# Designing a nanobody against a bacterial antibiotic biosynthesis monooxygenase

The target is a bacterial antibiotic biosynthesis monooxygenase, or possibly one domain of it. The site is a mostly helical surface with a strand alongside.

Target sequence: MISVVATITAREGGLPELLEHINDNLPSVRAEHGCIEYLPMVDAESGMAAQVNDSNVVIMLEKWETMEALHDHAIAPHMLDYREKVKDIVQSVSLKVLEPA

Starting nanobody: EVQLVESGGGLVKPGGSLRLSCAASGFSISRYLMAWFRQAPGKEREFVSAILSEYFIFYADSVKGRFTISRDNAKNSLYLQMNSLRAEDTAVYYCAASTRGSGFKEAGRLDVWGQGTLVTVSS

Folding the sequences together gives this model.
Amino acid sequence: MISVVATITAREGGLPELLEHINDNLPSVRAEHGCIEYLPMVDAESGMAAQVNDSNVVIMLEKWETMEALHDHAIAPHMLDYREKVKDIVQSVSLKVLEPA
Amino acid sequence: EVQLVESGGGLVKPGGSLRLSCAASGFSISRYLMAWFRQAPGKEREFVSAILSEYFIFYADSVKGRFTISRDNAKNSLYLQMNSLRAEDTAVYYCAASTRGSGFKEAGRLDVWGQGTLVTVSS
Repeated sequence: MISVVATITAREGGLPELLEHINDNLPSVRAEHGCIEYLPMVDAESGMAAQVNDSNVVIMLEKWETMEALHDHAIAPHMLDYREKVKDIVQSVSLKVLEPA
Repeated sequence: EVQLVESGGGLVKPGGSLRLSCAASGFSISRYLMAWFRQAPGKEREFVSAILSEYFIFYADSVKGRFTISRDNAKNSLYLQMNSLRAEDTAVYYCAASTRGSGFKEAGRLDVWGQGTLVTVSS
């Protein structure tokens, strides 16, 4: 099992539009072979002083059955179409690809 | 018709640099896994580098830090910048493509191949 944490930073004011594209793409991603979880996440209101907040960031929490499934995901047609739609909204992506300790 | 055409090979001294190009026609490289392989005399084709997207780039251990893969979607071209070349880098270099993102380190999993360009590293 492979877990991914993708930190996606949108341009100033771009997060609502980015989320719209992410949400439109969710059914296609979740139907992929080997997709266990694919969850767009934003800051929650926790009241905790230690919480770091960034209103332009969405975190993708992902689980894939295998590394092969993750690599096939990266080039899936719906992902390629999605990336073209958001190319002018997304400023940066940081990826952590993780396995159980 | 689907084609890959490599260029930029040649003779270079150890420590030198070369930049290989691969022009694609008949398909858009932005929708494919693109890879470089190489074949030294008497050896099997071996994986050099692959690119799925700007976030998924892979290198063979023997070339990490010396070679850089890139692509230009507008020119429909793949590149390999080769620095700090060594004699063991002497090979025919091939451009290749696959519709899948997995299995790219195995030559049998690539669907489209160029004819190759010869790189000779010799003093």

The target's helices present acidic Glu68, Asp72 and Asp81, the ring of His71, and nonpolar Leu70, Ala74, Ile75 and Leu80. Its strand adds Val93 and Leu95. Numbering is sequential along each chain, not an antibody scheme.

All structures here, and all gains, losses and neutral effects, are computed rather than measured. Each variant changes the binder's recognition loops (CDRs) and is compared with the running best from which it is built.

## Variant 1: Ser53→Asp + Tyr55→Ile + Gly101→Asn

In CDR2, Ser53 grazes target Arg83 and Tyr55 rests on target Val93. In CDR3, Gly101 makes a backbone hydrogen bond to target Asp72. Replacing all three is predicted to diminish binding greatly. No reliable complex emerges; perhaps position 101 has little room for a side chain, though the changes cannot be separated.

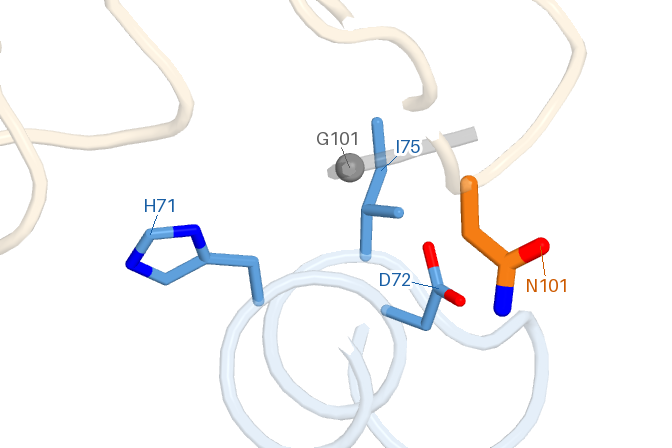
Gly101→Asn laid onto the earlier pose near target His71, Asp72 and Ile75, with the old residue gray, the new orange and the target blue. These views use one predicted model apiece and draw its polar contacts as dashes; the text follows the consensus of the predictions, so the two can differ.

## Variant 2: Tyr55→Phe

This change removes the hydroxyl from the ring lying against target Val93. Predicted binding is essentially unchanged, so tyrosine stays. Phe55 reaches both target Val93 and Leu95, suggesting that the hydroxyl is dispensable on this nonpolar patch.

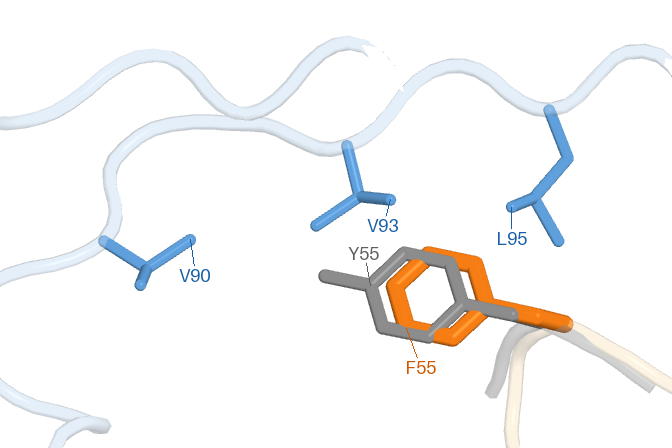
Tyr55→Phe beside target Val90, Val93 and Leu95.

## Variant 3: Leu33→Ile + Phe56→Asn + Ser102→Ala

Leu33 brushes target Ile75, and Phe56 covers target Leu70, Ala74 and Leu95. Ser102 sits against target Glu68 and hydrogen-bonds to target Asp72 through both backbone and side chain. The set is predicted to diminish binding sharply, leaving the binder's placement uncertain. Losing either the ring's hydrophobic cover or the serine hydroxyl could be responsible.

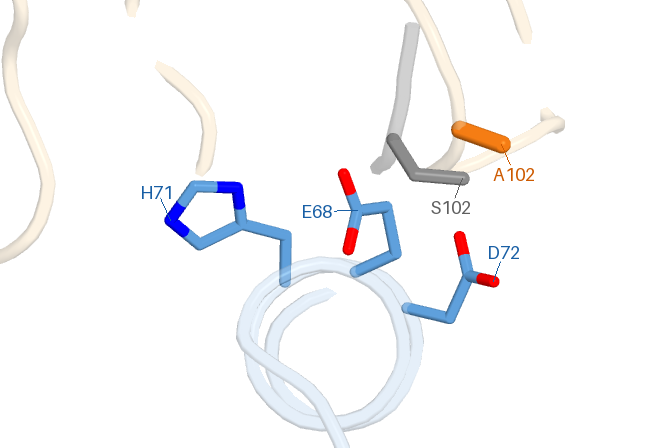
Ser102→Ala on the earlier pose, with target Glu68, His71 and Asp72.

## Variant 4: Leu33→Arg + Phe58→Ile + Ser102→Gly

Leu33 lies at the edge of target Ile75, Phe58 leans on target His71, and Ser102 bonds to target Asp72. Modelled binding is much diminished, and the new contacts cannot be trusted. Plausible costs include a charge near a nonpolar residue, a lost ring and a lost hydrogen bond.

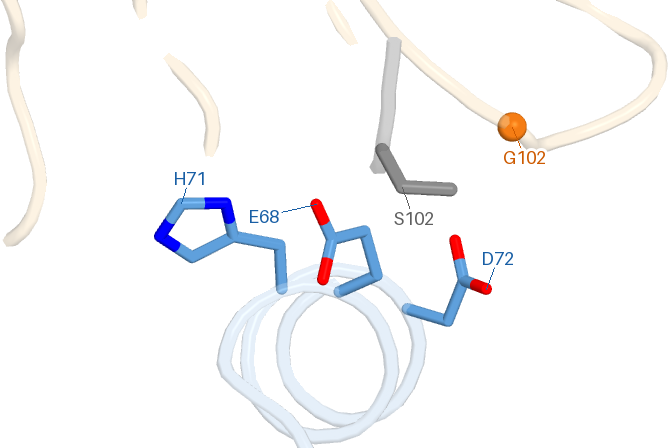
Ser102→Gly overlaid on the earlier pose near target Glu68, His71 and Asp72.

## Variant 5: Tyr32→Phe + Arg100→Trp + Ser102→Phe

Tyr32 skims target Ile75, while Arg100 forms a salt bridge with target Asp72, also Ser102's partner. These changes are predicted to diminish binding severely, with no convincing docked structure. The likely difficulty is that bulky aromatics replace polar groups suited to a carboxylate.

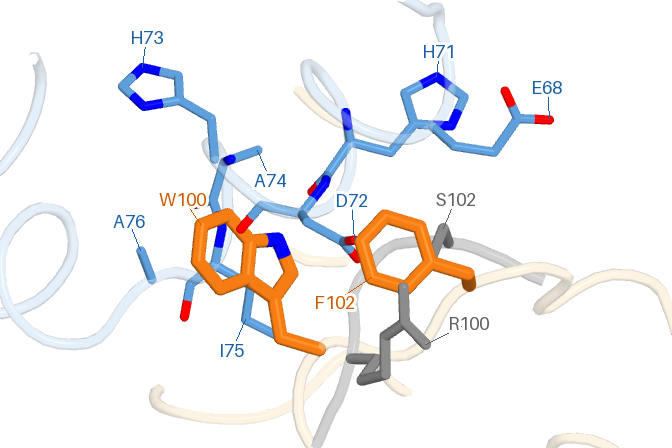
Ser102→Phe and Arg100→Trp on the earlier pose, around target Glu68, Asp72 and Ile75.

## Variant 6: Leu52→Ile

Leu52 in CDR2 contacts target His71. Moving its branch point closer to the backbone is predicted to boost binding, and this variant becomes the running best. Ile52 settles against target Ala74 and Ile75, so its shape probably suits that nonpolar stretch of helix better.

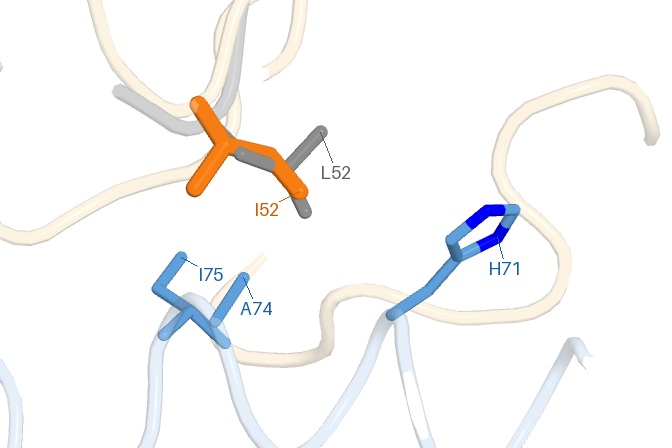
Leu52→Ile beside target His71, Ala74 and Ile75.

## Variant 7: Arg31→Leu + Tyr55→Phe + Phe56→Tyr

Arg31 in CDR1 lies along target Leu80 and pairs with target Asp81. Tyr55 meets target Val93, and Phe56 now meets target Ala74 and Leu95. The combination is predicted to diminish binding greatly. Both rings keep their partners, but Leu31 only grazes target Ile75 and Leu80. The lost salt bridge is the leading suspect, although the hydroxyl added at position 56 may also cost something.

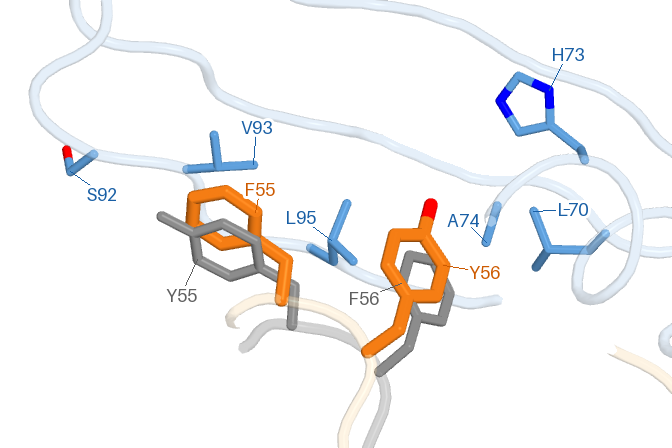
Phe56→Tyr and Tyr55→Phe near target Leu70, Ala74, Val93 and Leu95.

## Variant 8: Tyr32→Met + Ile52→Phe + Gly101→Lys

Tyr32 lightly touches target Ile75, Ile52 fits against target Ala74 and Ile75, and Gly101 bonds to target Asp72. Predicted binding diminishes steeply, and no dependable arrangement results. Larger residues at 52 and 101 may crowd the helix.

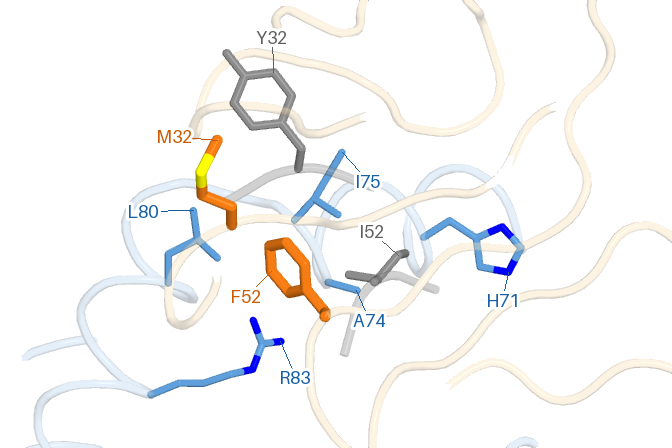
Ile52→Phe and Tyr32→Met with target Ala74, Ile75 and Leu80.

## Variant 9: Ser53→Phe + Tyr55→Phe + Ser102→Gly

Ser53 just reaches target Arg83, Tyr55 contacts target Val93, and Ser102 engages target Glu68 and Asp72. The trio is predicted to diminish binding heavily, leaving the interface unresolved. Since Tyr55→Phe alone is neutral in the starting design, suspicion falls on bulk at 53 or the missing hydroxyl at 102.

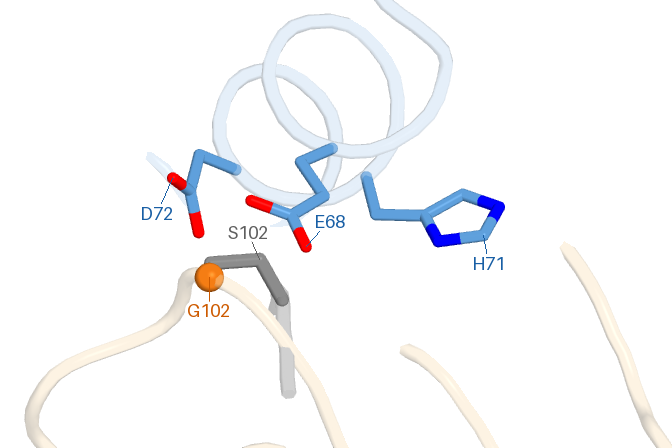
Ser102→Gly placed on the earlier pose beside target Glu68, His71 and Asp72.

## Variant 10: Lys105→Tyr

Lys105 in CDR3 has no persistent contact with the target. Tyrosine here is predicted to diminish binding greatly, and the binder has no reliable placement. Direct contacts do not explain this; an effect on loop shape or charge is possible.

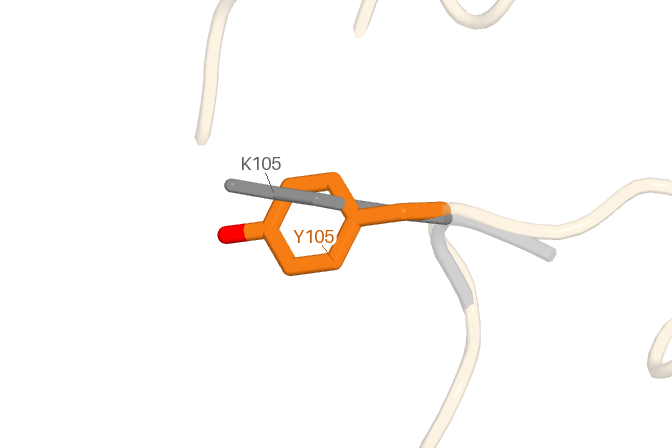
Lys105→Tyr, with no target residue close enough to draw.

## Variant 11: Ile52→Phe + Thr99→Val + Gly101→Glu

Ile52 rests on target Ala74 and Ile75, Thr99 brushes the latter, and Gly101 bonds to target Asp72. Computed binding is strongly diminished, without a credible complex. Glu101 could repel the target's aspartate, and Phe52 may again be too large.

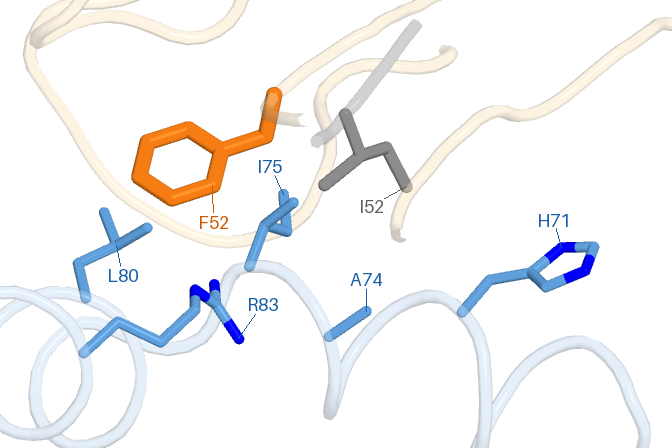
Ile52→Phe near target His71, Ala74 and Ile75.

## Variant 12: Ser53→Trp + Tyr55→His + Gly101→Arg

Ser53 skirts target Arg83, Tyr55 lies on target Val93, and Gly101 holds target Asp72 by a backbone bond. These replacements are predicted to diminish binding by a wide margin, and their contacts are uncertain. Variants with either charge at 101 fare poorly, which hints at a constraint of space or backbone shape.

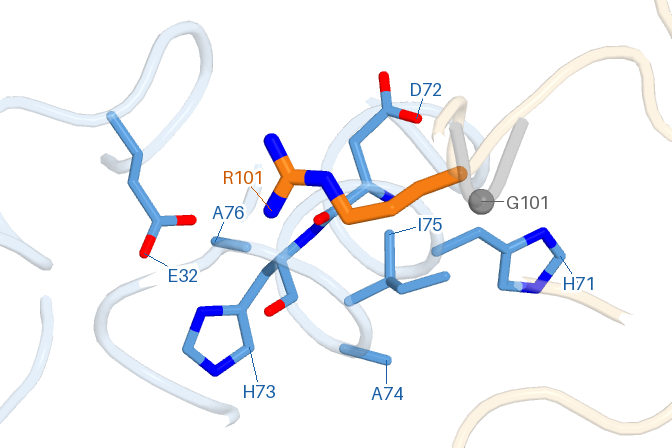
Gly101→Arg on the earlier pose, among target His71, Asp72 and Ile75.

## Variant 13: Ile52→Leu + Thr99→Arg + Arg100→His

Ile52 contacts target Ala74 and Ile75. In the running best, Thr99 and Arg100 only graze target Ile75, and Arg100 also brushes target Asp72. The variant is predicted to diminish binding sharply. All three new residues keep much the same contacts, which leaves the drop unexplained, although undoing the favorable change at 52 may contribute.

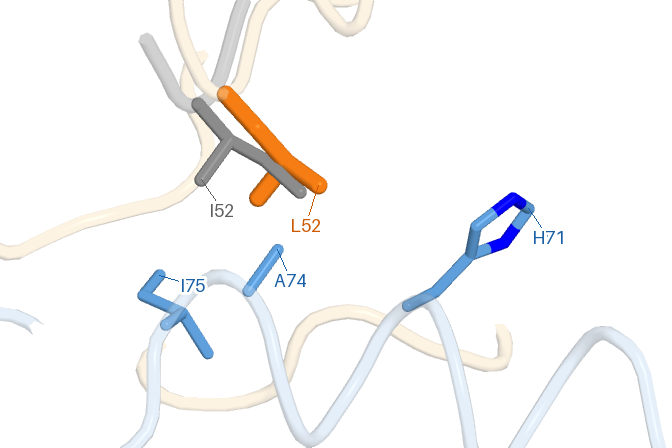
Ile52→Leu alongside target His71, Ala74 and Ile75.

## Variant 14: Phe58→Tyr

This change adds a hydroxyl to the CDR2 ring that leans on target His71. It is predicted to diminish binding greatly.

Tyr58 gains a hydrogen bond to that histidine, but other contacts shift. Ile52 trades target Ala74 for His71, Tyr55 trades target Val93 for Leu95, and Phe56 gains target Leu70. Ser102 loses its side-chain bond to target Asp72. With these neighbors, the new bond seems to cost more elsewhere than it supplies.

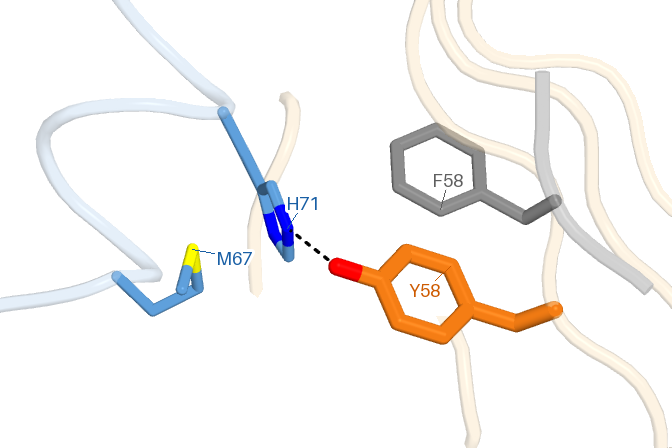
Phe58→Tyr beside target Met67 and His71.

## Variant 15: Ser30→Thr + Gly101→Ala + Ser102→Trp

Ser30 lightly contacts target Leu80, while Gly101 and Ser102 both bond to target Asp72. Enlarging all three is predicted to diminish binding severely, with no trustworthy structure. The CDR3 pair probably needs to stay small to approach the helix.

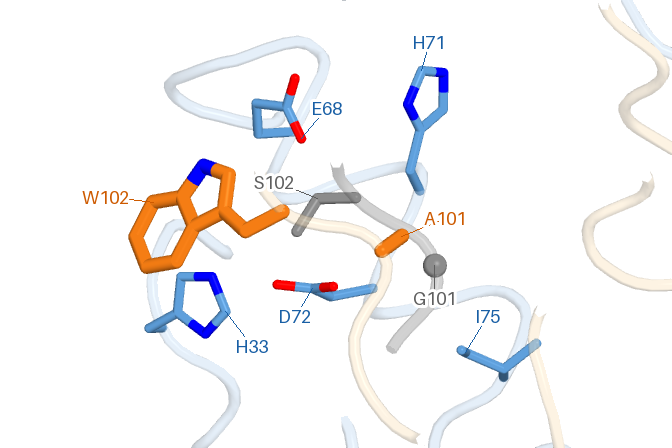
Ser102→Trp and Gly101→Ala near target Glu68, His71 and Asp72.

## Variant 16: Ser53→Thr + Tyr55→Phe + Phe58→Tyr

Within CDR2, Ser53 grazes target Arg83, Tyr55 meets target Val93, and Phe58 meets target His71. Together the changes are predicted to boost binding, and all three join Ile52 in the running best.

Thr53 presses on target Ala74, Phe55 spans target Val93 and Leu95, and Tyr58 both rests on and hydrogen-bonds to target His71. Ile52 shifts from target Ala74 to His71, while Phe56 gains target Leu70 and His71.

Unlike with Phe58→Tyr alone, target Val93 stays covered and Ser102 keeps its side-chain bond. Threonine's extra methyl may also take over the packing that Ile52 gives up, but the credit belongs to the combination.

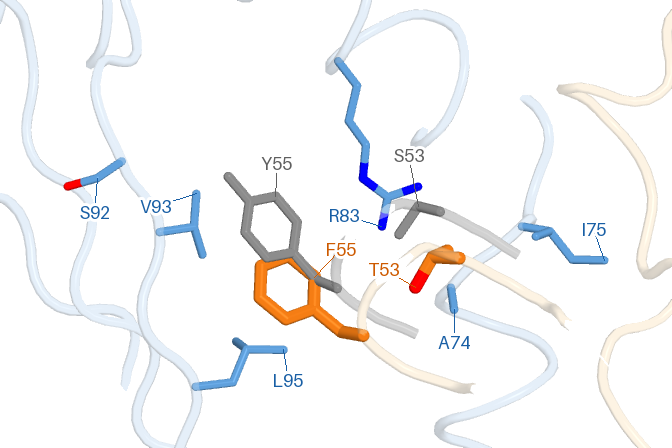
Tyr55→Phe and Ser53→Thr with target Ala74, Arg83, Val93 and Leu95.

## Variant 17: Ser30→Ala + Phe56→Tyr + Gly101→Asn

Ser30 skims target Leu80, Phe56 covers target Leu70, His71 and Ala74, and Gly101 bonds to target Asp72. Predicted binding is greatly diminished, and the complex is poorly defined. A hydroxyl in largely nonpolar surroundings, or the loss of glycine's backbone freedom, could account for it.

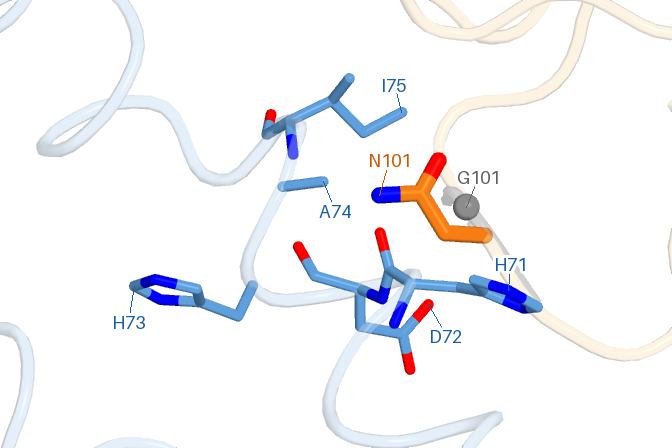
Gly101→Asn superimposed on the earlier pose near target His71, Asp72 and Ile75.

## Variant 18: Ile52→Leu + Ser98→Phe + Gly101→Arg

Ile52 lies against target His71 and Ile75, Ser98 just reaches the latter, and Gly101 bonds to target Asp72. This set is predicted to diminish binding steeply, with no reliable contacts to inspect. Added bulk in CDR3 may compound the loss of isoleucine's fit.

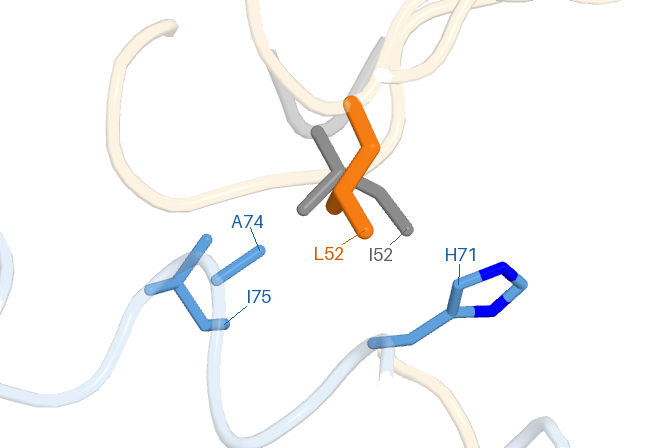
Ile52→Leu with target His71, Ala74 and Ile75.

## The resulting design

Variant 16 is the overall best, carrying Leu52→Ile + Ser53→Thr + Tyr55→Phe + Phe58→Tyr. These changes, all in CDR2, are predicted to boost binding greatly over the starting nanobody.

Final sequence: EVQLVESGGGLVKPGGSLRLSCAASGFSISRYLMAWFRQAPGKEREFVSAIITEFFIYYADSVKGRFTISRDNAKNSLYLQMNSLRAEDTAVYYCAASTRGSGFKEAGRLDVWGQGTLVTVSS

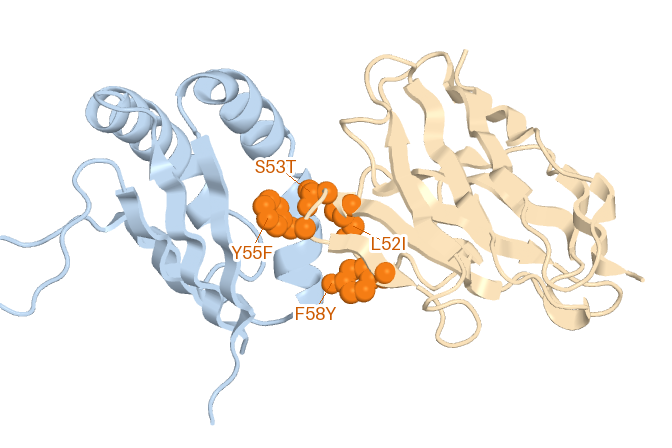
The whole final complex, with the target pale blue, the binder pale orange and the side chains that differ from the start as orange spheres.

## What this target wants from a binder

The predictions favor a closely fitted, mostly nonpolar CDR2. Compact, β-branched Ile52 and Thr53 cover target His71, Ala74 and Ile75. Phe55 lies over target Val93 and Leu95, and Phe56 over target Leu70, His71 and Ala74. Target His71 also meets the rings of binder Phe104, which is never varied, and Tyr58. That tyrosine is favored in company with Thr53 and Phe55, but disfavored as a lone change.

At the acidic residues, the models favor polar partners. Binder Arg31 pairs with target Asp81, while binder Arg100, Gly101 and Ser102 offer target Asp72 a positive charge, backbone hydrogen bonds and a small hydroxyl side chain.

The predictions argue against replacing binder Gly101 or Ser102, removing those arginines, putting large rings at 52 or 53, or making 56 more polar, although this evidence comes from combined changes. They also disfavor Lys105→Tyr by itself, a reminder that a residue without steady target contacts is not necessarily free to change.